# Designing a minibinder against the protease Prp

The target is Prp, a ribosomal processing cysteine protease from Pseudothermotoga.

Target sequence: MIKASFASTNGHYVSFSFEGHSGLDVKGKDIVCAAVSTLAQHTARMLEKRCGAIVEKKRARLTVQIPCPSELSDFLVEELHESVEDIRSQYPRNLSVEVKVNEDRHTVVRS

Starting minibinder, 90 residues long: SVKKELKELKKLMKEFLDDDDEEDAEKYLDAIEEIFEDDEESLEEFVKPNLAEVKDALKAFKEFGQKEAAKILLKIFIKRTYEVAKALAQ

The site is mostly helical. One target stretch runs from I31 and V32 past A35, L39 and H42 to the basic K49 and R50. Another runs from L72 and F75 past the acidic E79 and D86 to Q90, and loops contribute V26, K27, K29 and Y91.

Nothing here has been tested in an assay: all structures and effects on binding are a model's predictions. Each variant changes binder residues in the running best and is compared with it.

## Binder helices 3 and 4 and their connecting loop

What does E68->R/I72->M do in helix 4? The pair is predicted to be neutral and is not kept. The starting design cannot be placed reliably on the target, whereas here binder M72 rests against target I87 and Q90, and binder R68 grazes Q90. Methionine suits a nonpolar neighbour such as isoleucine, but these contacts bring no clear advantage.

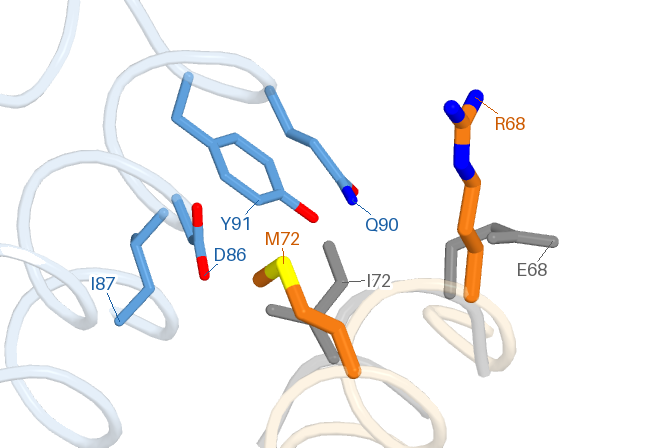
Binder I72->M/E68->R near target D86, I87, Q90 and Y91, with old side chains in gray, new ones in orange and target residues in blue. Throughout, dashed lines are the polar contacts of just the one model drawn; the text follows the consensus of the predictions, so the two can differ.

How does P49->Y/A69->L/E83->Q fare? It underperforms the starting design in silico and is dropped. It replaces a proline in helix 3, and adds bulk and removes a charge in helix 4. Neither design has a dependable bound position, so contacts cannot explain the decline.

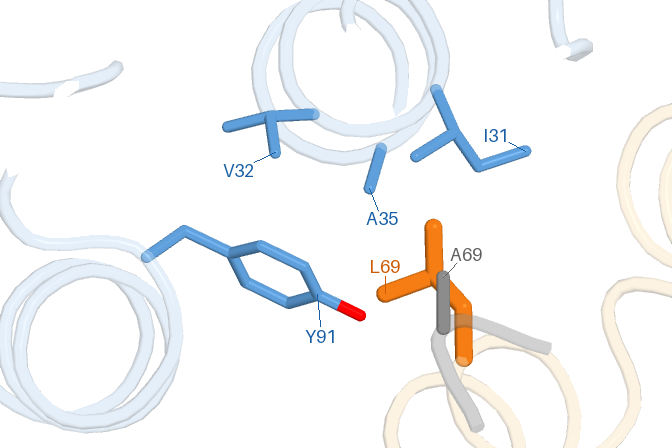
Binder A69->L with target I31, V32, A35 and Y91.

What follows from Q66->R/R80->E? This variant is a poorer predicted binder, and the start remains the running best. The loop gains a positive charge and a charge in helix 4 is reversed, but the placement stays too uncertain to assign partners to either.

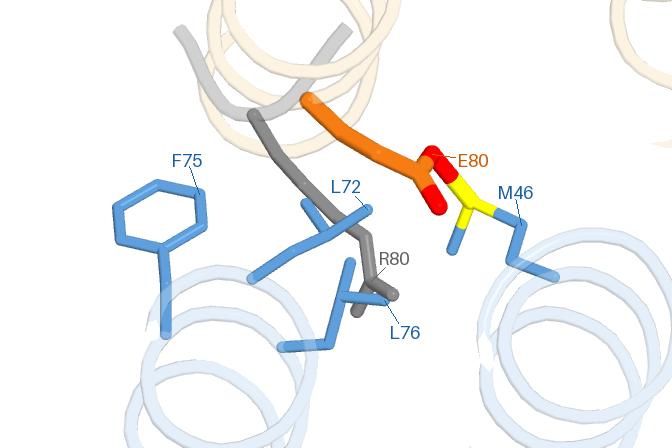
Binder R80->E with target M46, L72, F75 and L76, the old binder laid onto the new pose.

What happens with N50->F/V54->A/A57->V, all in helix 3? The variant outperforms the start in silico by a wide margin and becomes the running best. The binder now has a defined position: its F50 lies against target T38, L39 and H42, its V57 covers target A34 and A35, and its A54 just reaches target T38.

These three positions share one face of the binder helix. Phenylalanine offers a broad nonpolar surface, and valine can fill the space beside small alanines, so the changes plausibly match that face to the target helix. Their separate shares are unknown.

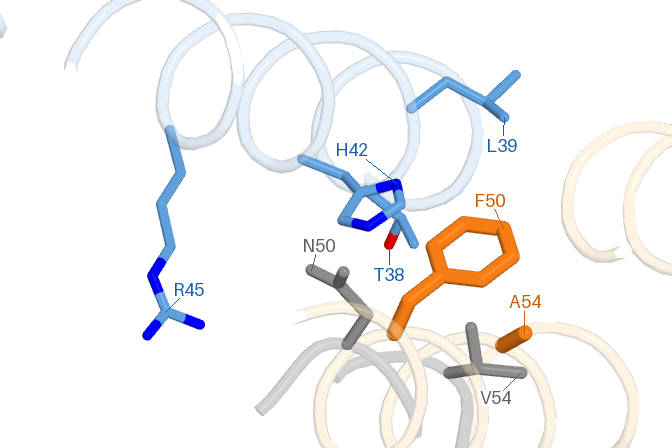
Binder N50->F/V54->A with target T38, L39, H42 and R45.

How does E53->N/A69->G compare? It is predicted to be beneficial, and both changes are carried forward. Binder position 53 only brushes target T38 before and after. Binder A69 sits against target Y91, while G69 hardly reaches Q90 and Y91.

Elsewhere, binder F61 gains contact with target V32, and binder Q66 with target I31. Removing a methyl group may let this end of the binder settle closer, although the lost charge at position 53 could also contribute.

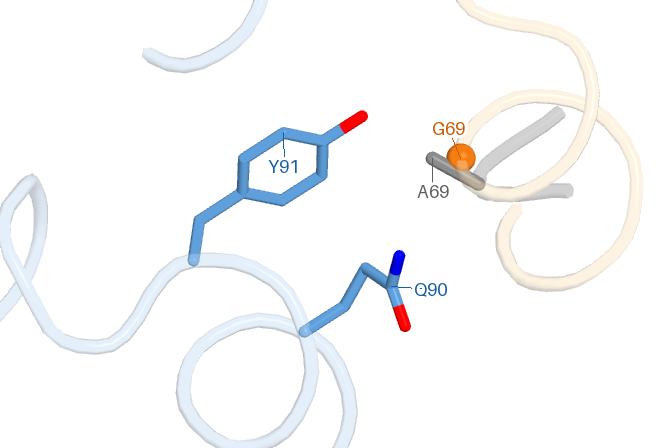
Binder A69->G with target Q90 and Y91.

What is the effect of F50->N/A60->L/A87->T? It is predicted to be severely damaging and is discarded. Where binder F50 covers target T38, L39 and H42, the smaller, polar asparagine only skims H42. Binder position 60 still grazes target I31, and position 87 still meets target F75.

Farther away, binder F61 loses target V32 and Y91, and binder Q66 loses its hydrogen bond to Y91. The missing ring at position 50 is the likeliest cause, though it is not tested alone.

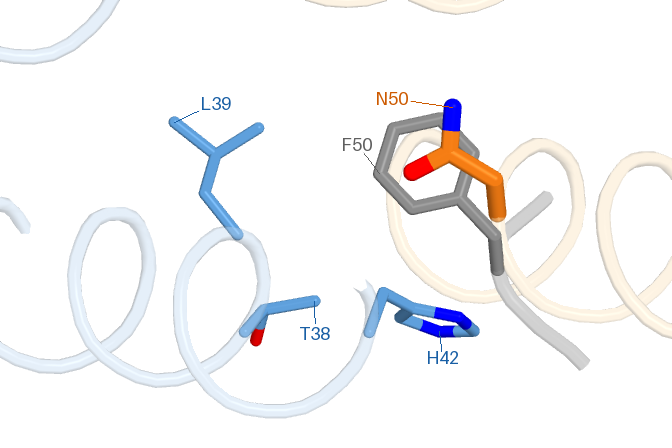
Binder F50->N with target T38, L39 and H42.

Where does V57->A/A87->P lead? It yields a much poorer predicted binder, which is set aside. In the running best, binder V57 meets target A34 and A35, and binder A87 meets target F75; the variant has no reliable placement. Alanine may leave a gap, and proline, lacking a backbone amide hydrogen, may distort helix 4. Either could be responsible.

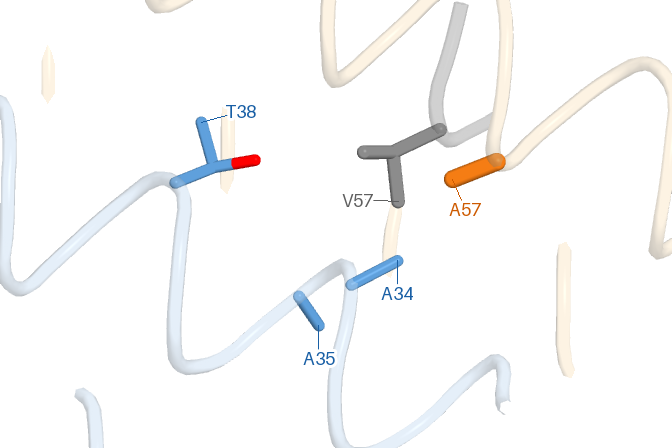
Binder V57->A with target A34, A35 and T38.

## The binder loop beside target Y91

What does Q66->W do by itself? It is expected to hurt greatly and is not kept. Binder Q66 lies against target I31 and hydrogen bonds to target Y91. Tryptophan leans on Y91 but keeps neither original interaction, suggesting that extra aromatic surface cannot replace a well-placed polar group here.

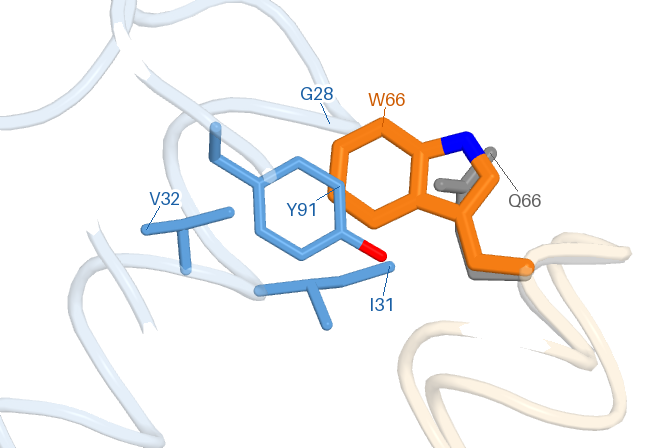
Binder Q66->W with target G28, I31, V32 and Y91.

And what of Q66->V? It is predicted to be strongly deleterious, so glutamine stays. Short, branched valine has no side-chain group that could hydrogen bond to target Y91, and the binder's position becomes uncertain. Together, the two single changes suggest that this loop position depends on glutamine's reach and amide group.

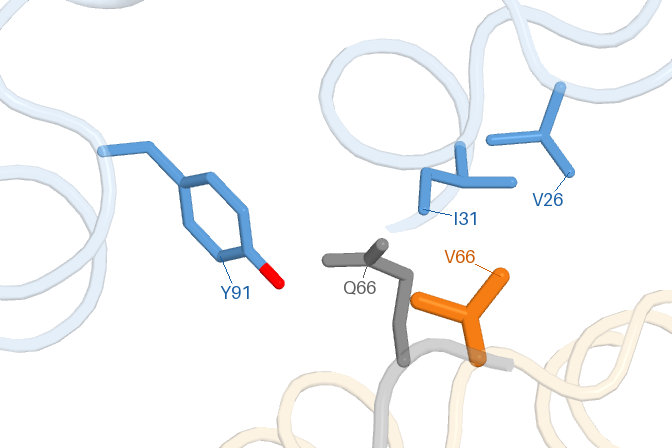
Binder Q66->V with target V26, I31 and Y91.

## Around target K49, R50 and F75

How does F46->D in helix 3 fare? It is predicted to be advantageous and joins the running best. Binder F46 lies against target K49 and R50, whereas aspartate forms salt bridges with both. It also touches target M46 and preserves the backbone hydrogen bond to target H42.

In helix 4, binder V84 trades target H42 and M46 for L76, while binder L88 gains contact with M46 and a backbone hydrogen bond to R50. This isolated change suggests that the basic patch is better served by an opposite charge than by a ring.

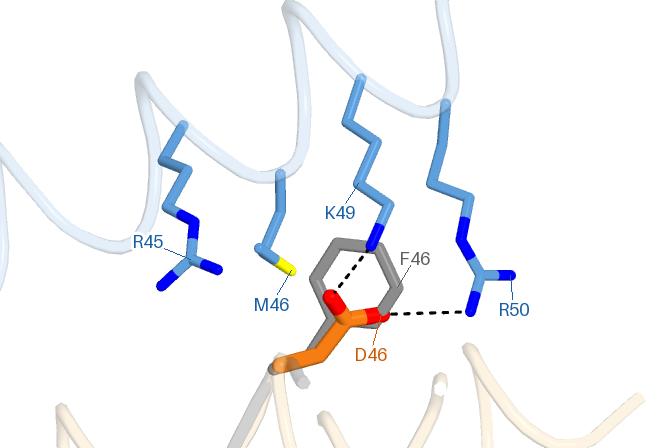
Binder F46->D with target R45, M46, K49 and R50.

What comes of E45->T/E83->D? The pair is predicted to be tolerated, without a gain, and is not adopted. Binder T45 loses the backbone hydrogen bond that E45 makes to target R45 and only brushes R45 and K49. Binder D83 retains target F75 but also meets target E79, bringing like charges together.

Helix 4 gains contacts with target L39, D86 and I87 and loses others with L76 and R50. These shifts may roughly cancel.

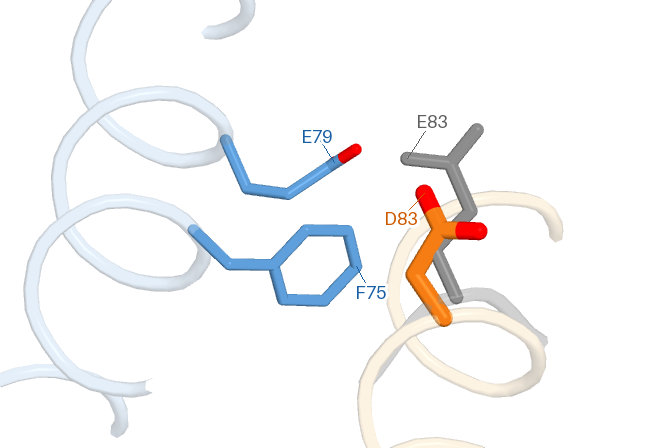
Binder E83->D with target F75 and E79.

## Around target I31 and along binder helix 4

What results from A60->W/G69->Y/I72->N? The variant underperforms badly in silico and is dropped. Beforehand, binder A60 grazes target I31, binder G69 grazes target Q90 and Y91, and binder I72 rests on Q90. Afterwards, no trustworthy arrangement emerges. Large rings may crowd the interface while asparagine removes nonpolar surface, but these effects cannot be separated.

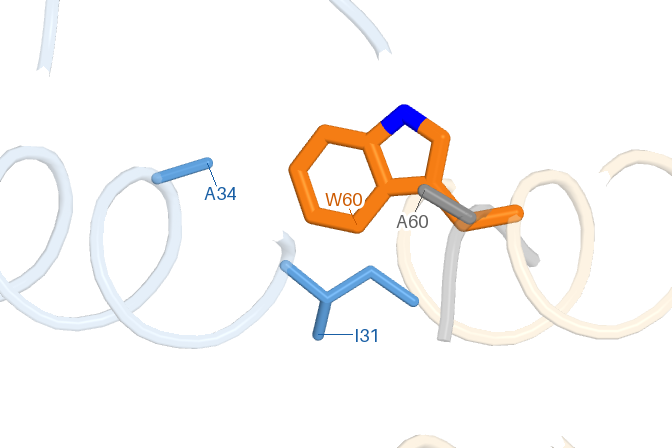
Binder A60->W with target I31 and A34.

How does E45->R/A60->L/F64->Y compare? It performs about equally in silico, leaving the running best unchanged. Binder L60 makes fuller contact with target I31, and binder Y64 adds target K27 to the V26, K29 and I31 that F64 already meets.

Binder position 45, however, loses its backbone hydrogen bond to target R45 and has no steady partner, while other contacts come and go. Leucine evidently can fit at position 60, which further implicates F50->N in the earlier variant containing both.

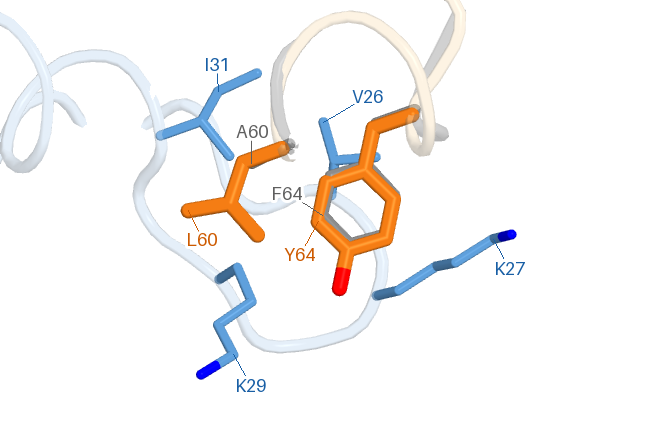
Binder F64->Y/A60->L with target V26, K27, K29 and I31.

What does F61->N/F64->N/F77->L do? It is predicted to be highly damaging, and all three phenylalanines stay. Binder F61 normally covers target I31, V32, A35 and Y91, binder F64 meets target V26, K29 and I31, and binder F77 meets target L39. The variant cannot be positioned with confidence, probably because so much nonpolar surface disappears at once.

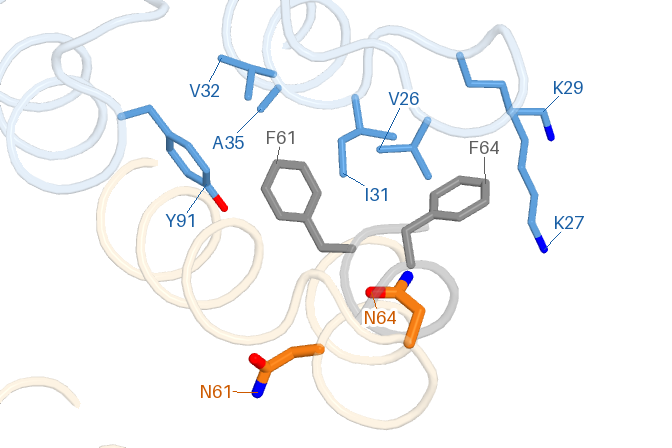
Binder F61->N/F64->N laid onto the earlier design's pose, with target V26, K27, K29, I31, V32, A35 and Y91.

What about I76->L/E83->L/L88->Q in helix 4? The set is expected to hurt and is not retained. Binder position 76 keeps target S83 and D86 but exchanges L39 for I87, and binder L83 adds target E79 to F75. Binder Q88 scarcely reaches target R50, giving up leucine's packing with M46 and R50 and the backbone hydrogen bond to R50.

Binder V84 and A87 also lose target L76 and F75, respectively. A loosened helix end may outweigh the contacts gained elsewhere, including a salt bridge from binder E45 to target K49.

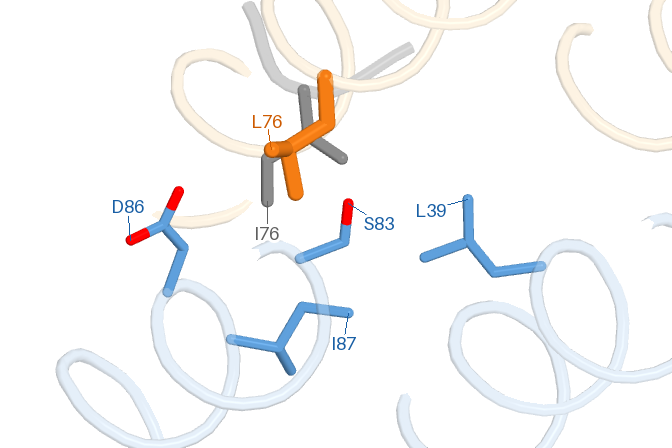
Binder I76->L with target L39, S83, D86 and I87.

How does F61->Q fare alone? It gives a far poorer predicted binder and is discarded. Of the ring's target partners, I31, V32, A35 and Y91, glutamine keeps only I31. Binder V57 also loses target A35, binder F64 loses target I31, and the hydrogen bond from binder Q66 to target Y91 disappears.

New helix 4 contacts do not compensate. The ring appears both to fill a hydrophobic patch and to hold its neighbours in position.

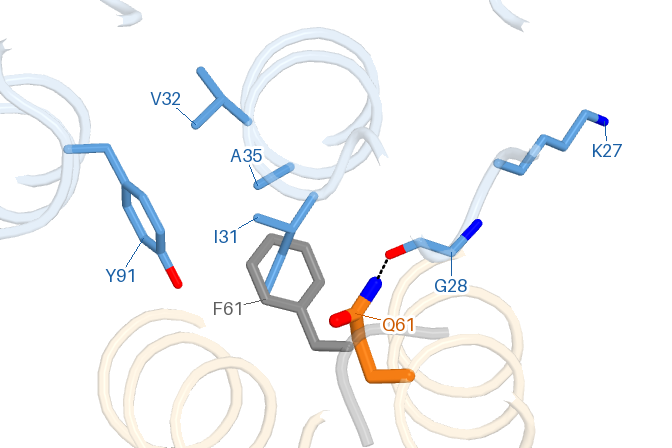
Binder F61->Q with target I31, V32, A35 and Y91 among the residues drawn.

What happens with E44->R/R80->F? The variant is a better predicted binder and becomes the running best. Binder position 44 has no steady target contact in either form. Binder R80 lies against target L39 and E79, hydrogen bonds to H42 and T43, and forms a salt bridge with E79. Phenylalanine gives up those polar bonds and nestles against L39, H42 and E79, while binder K79 takes over the salt bridge.

The backbone hydrogen bonds from binder E45 and D46 are lost, as is the contact of binder Q66 with target I31. A ring may be cheaper to bury here than a charge that must shed water, although an indirect effect of position 44 remains possible.

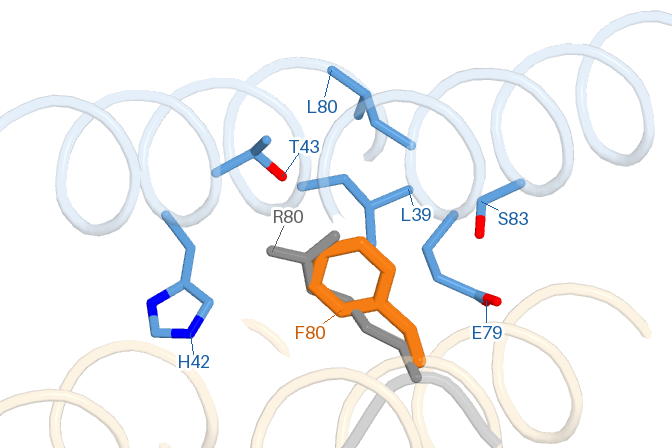
Binder R80->F with target L39, H42, T43, E79, L80 and S83.

What is the effect of A60->F/I72->A/L88->Y? It is predicted to be very deleterious and is not kept. In the running best, binder A60 skims target I31, binder I72 meets target Q90, and binder L88 sits among target M46, R50 and L72. The variant has no dependable placement. Crowding by either ring or lost packing at position 72 could explain this.

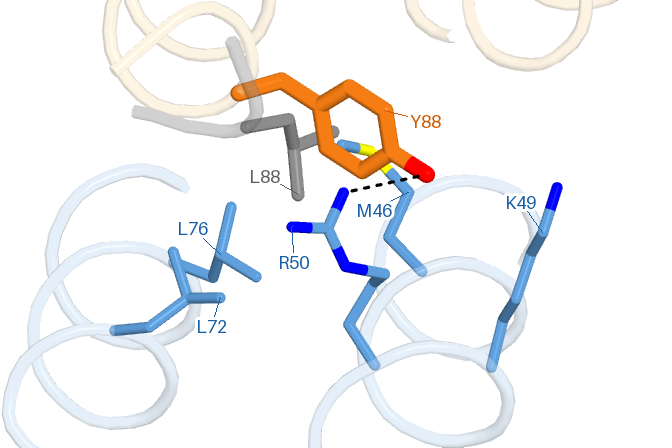
Binder L88->Y with target M46, K49, R50, L72 and L76.

## The whole interface

The overall best design carries E44->R/F46->D/N50->F/E53->N/V54->A/A57->V/A69->G/R80->F. It is a far better predicted binder than the start, with a confidently modelled interface.

Its sequence: SVKKELKELKKLMKEFLDDDDEEDAEKYLDAIEEIFEDDEESLREDVKPFLANAKDVLKAFKEFGQKEGAKILLKIFIKFTYEVAKALAQ

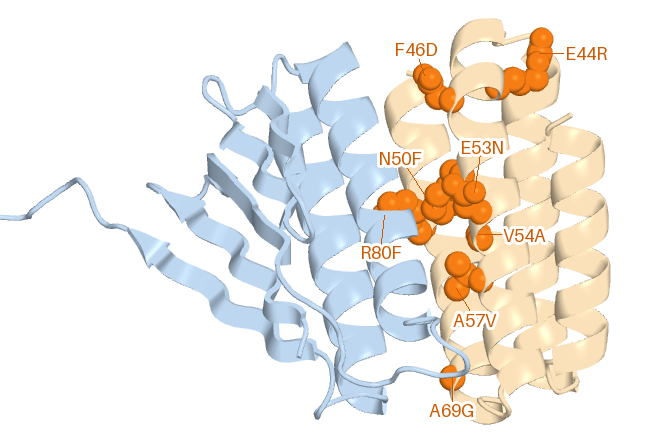
The whole final complex, with the target in pale blue, the binder in pale orange and side chains that differ from the start as orange spheres.

The predictions favor a nonpolar face on binder helix 3: F50 against target T38, L39 and H42, V57 over target A34 and A35, and F61 among target I31, V32, A35 and Y91. Of these, F61 has the most direct support. Either phenylalanine or tyrosine appears to suit binder position 64, beside the target loop.

On helix 4, they favor hydrophobic binder residues I76, F77 and F80 around target L39, with V84, A87 and L88 meeting target L76, F75 and M46, respectively. This advice rests on grouped changes and modelled contacts. The favored polar residues have specific partners: binder Q66 hydrogen bonds to target Y91, binder D46 pairs with target K49, and binder K79 pairs with target E79.

The predictions disfavor polar replacements for the binder's rings at 50 and 61, and tryptophan or valine at 66. With less certainty, they also argue against large rings at 60, 69 and 88, smaller or polar residues at 72, alanine at 57, proline at 87 and glutamine at 88.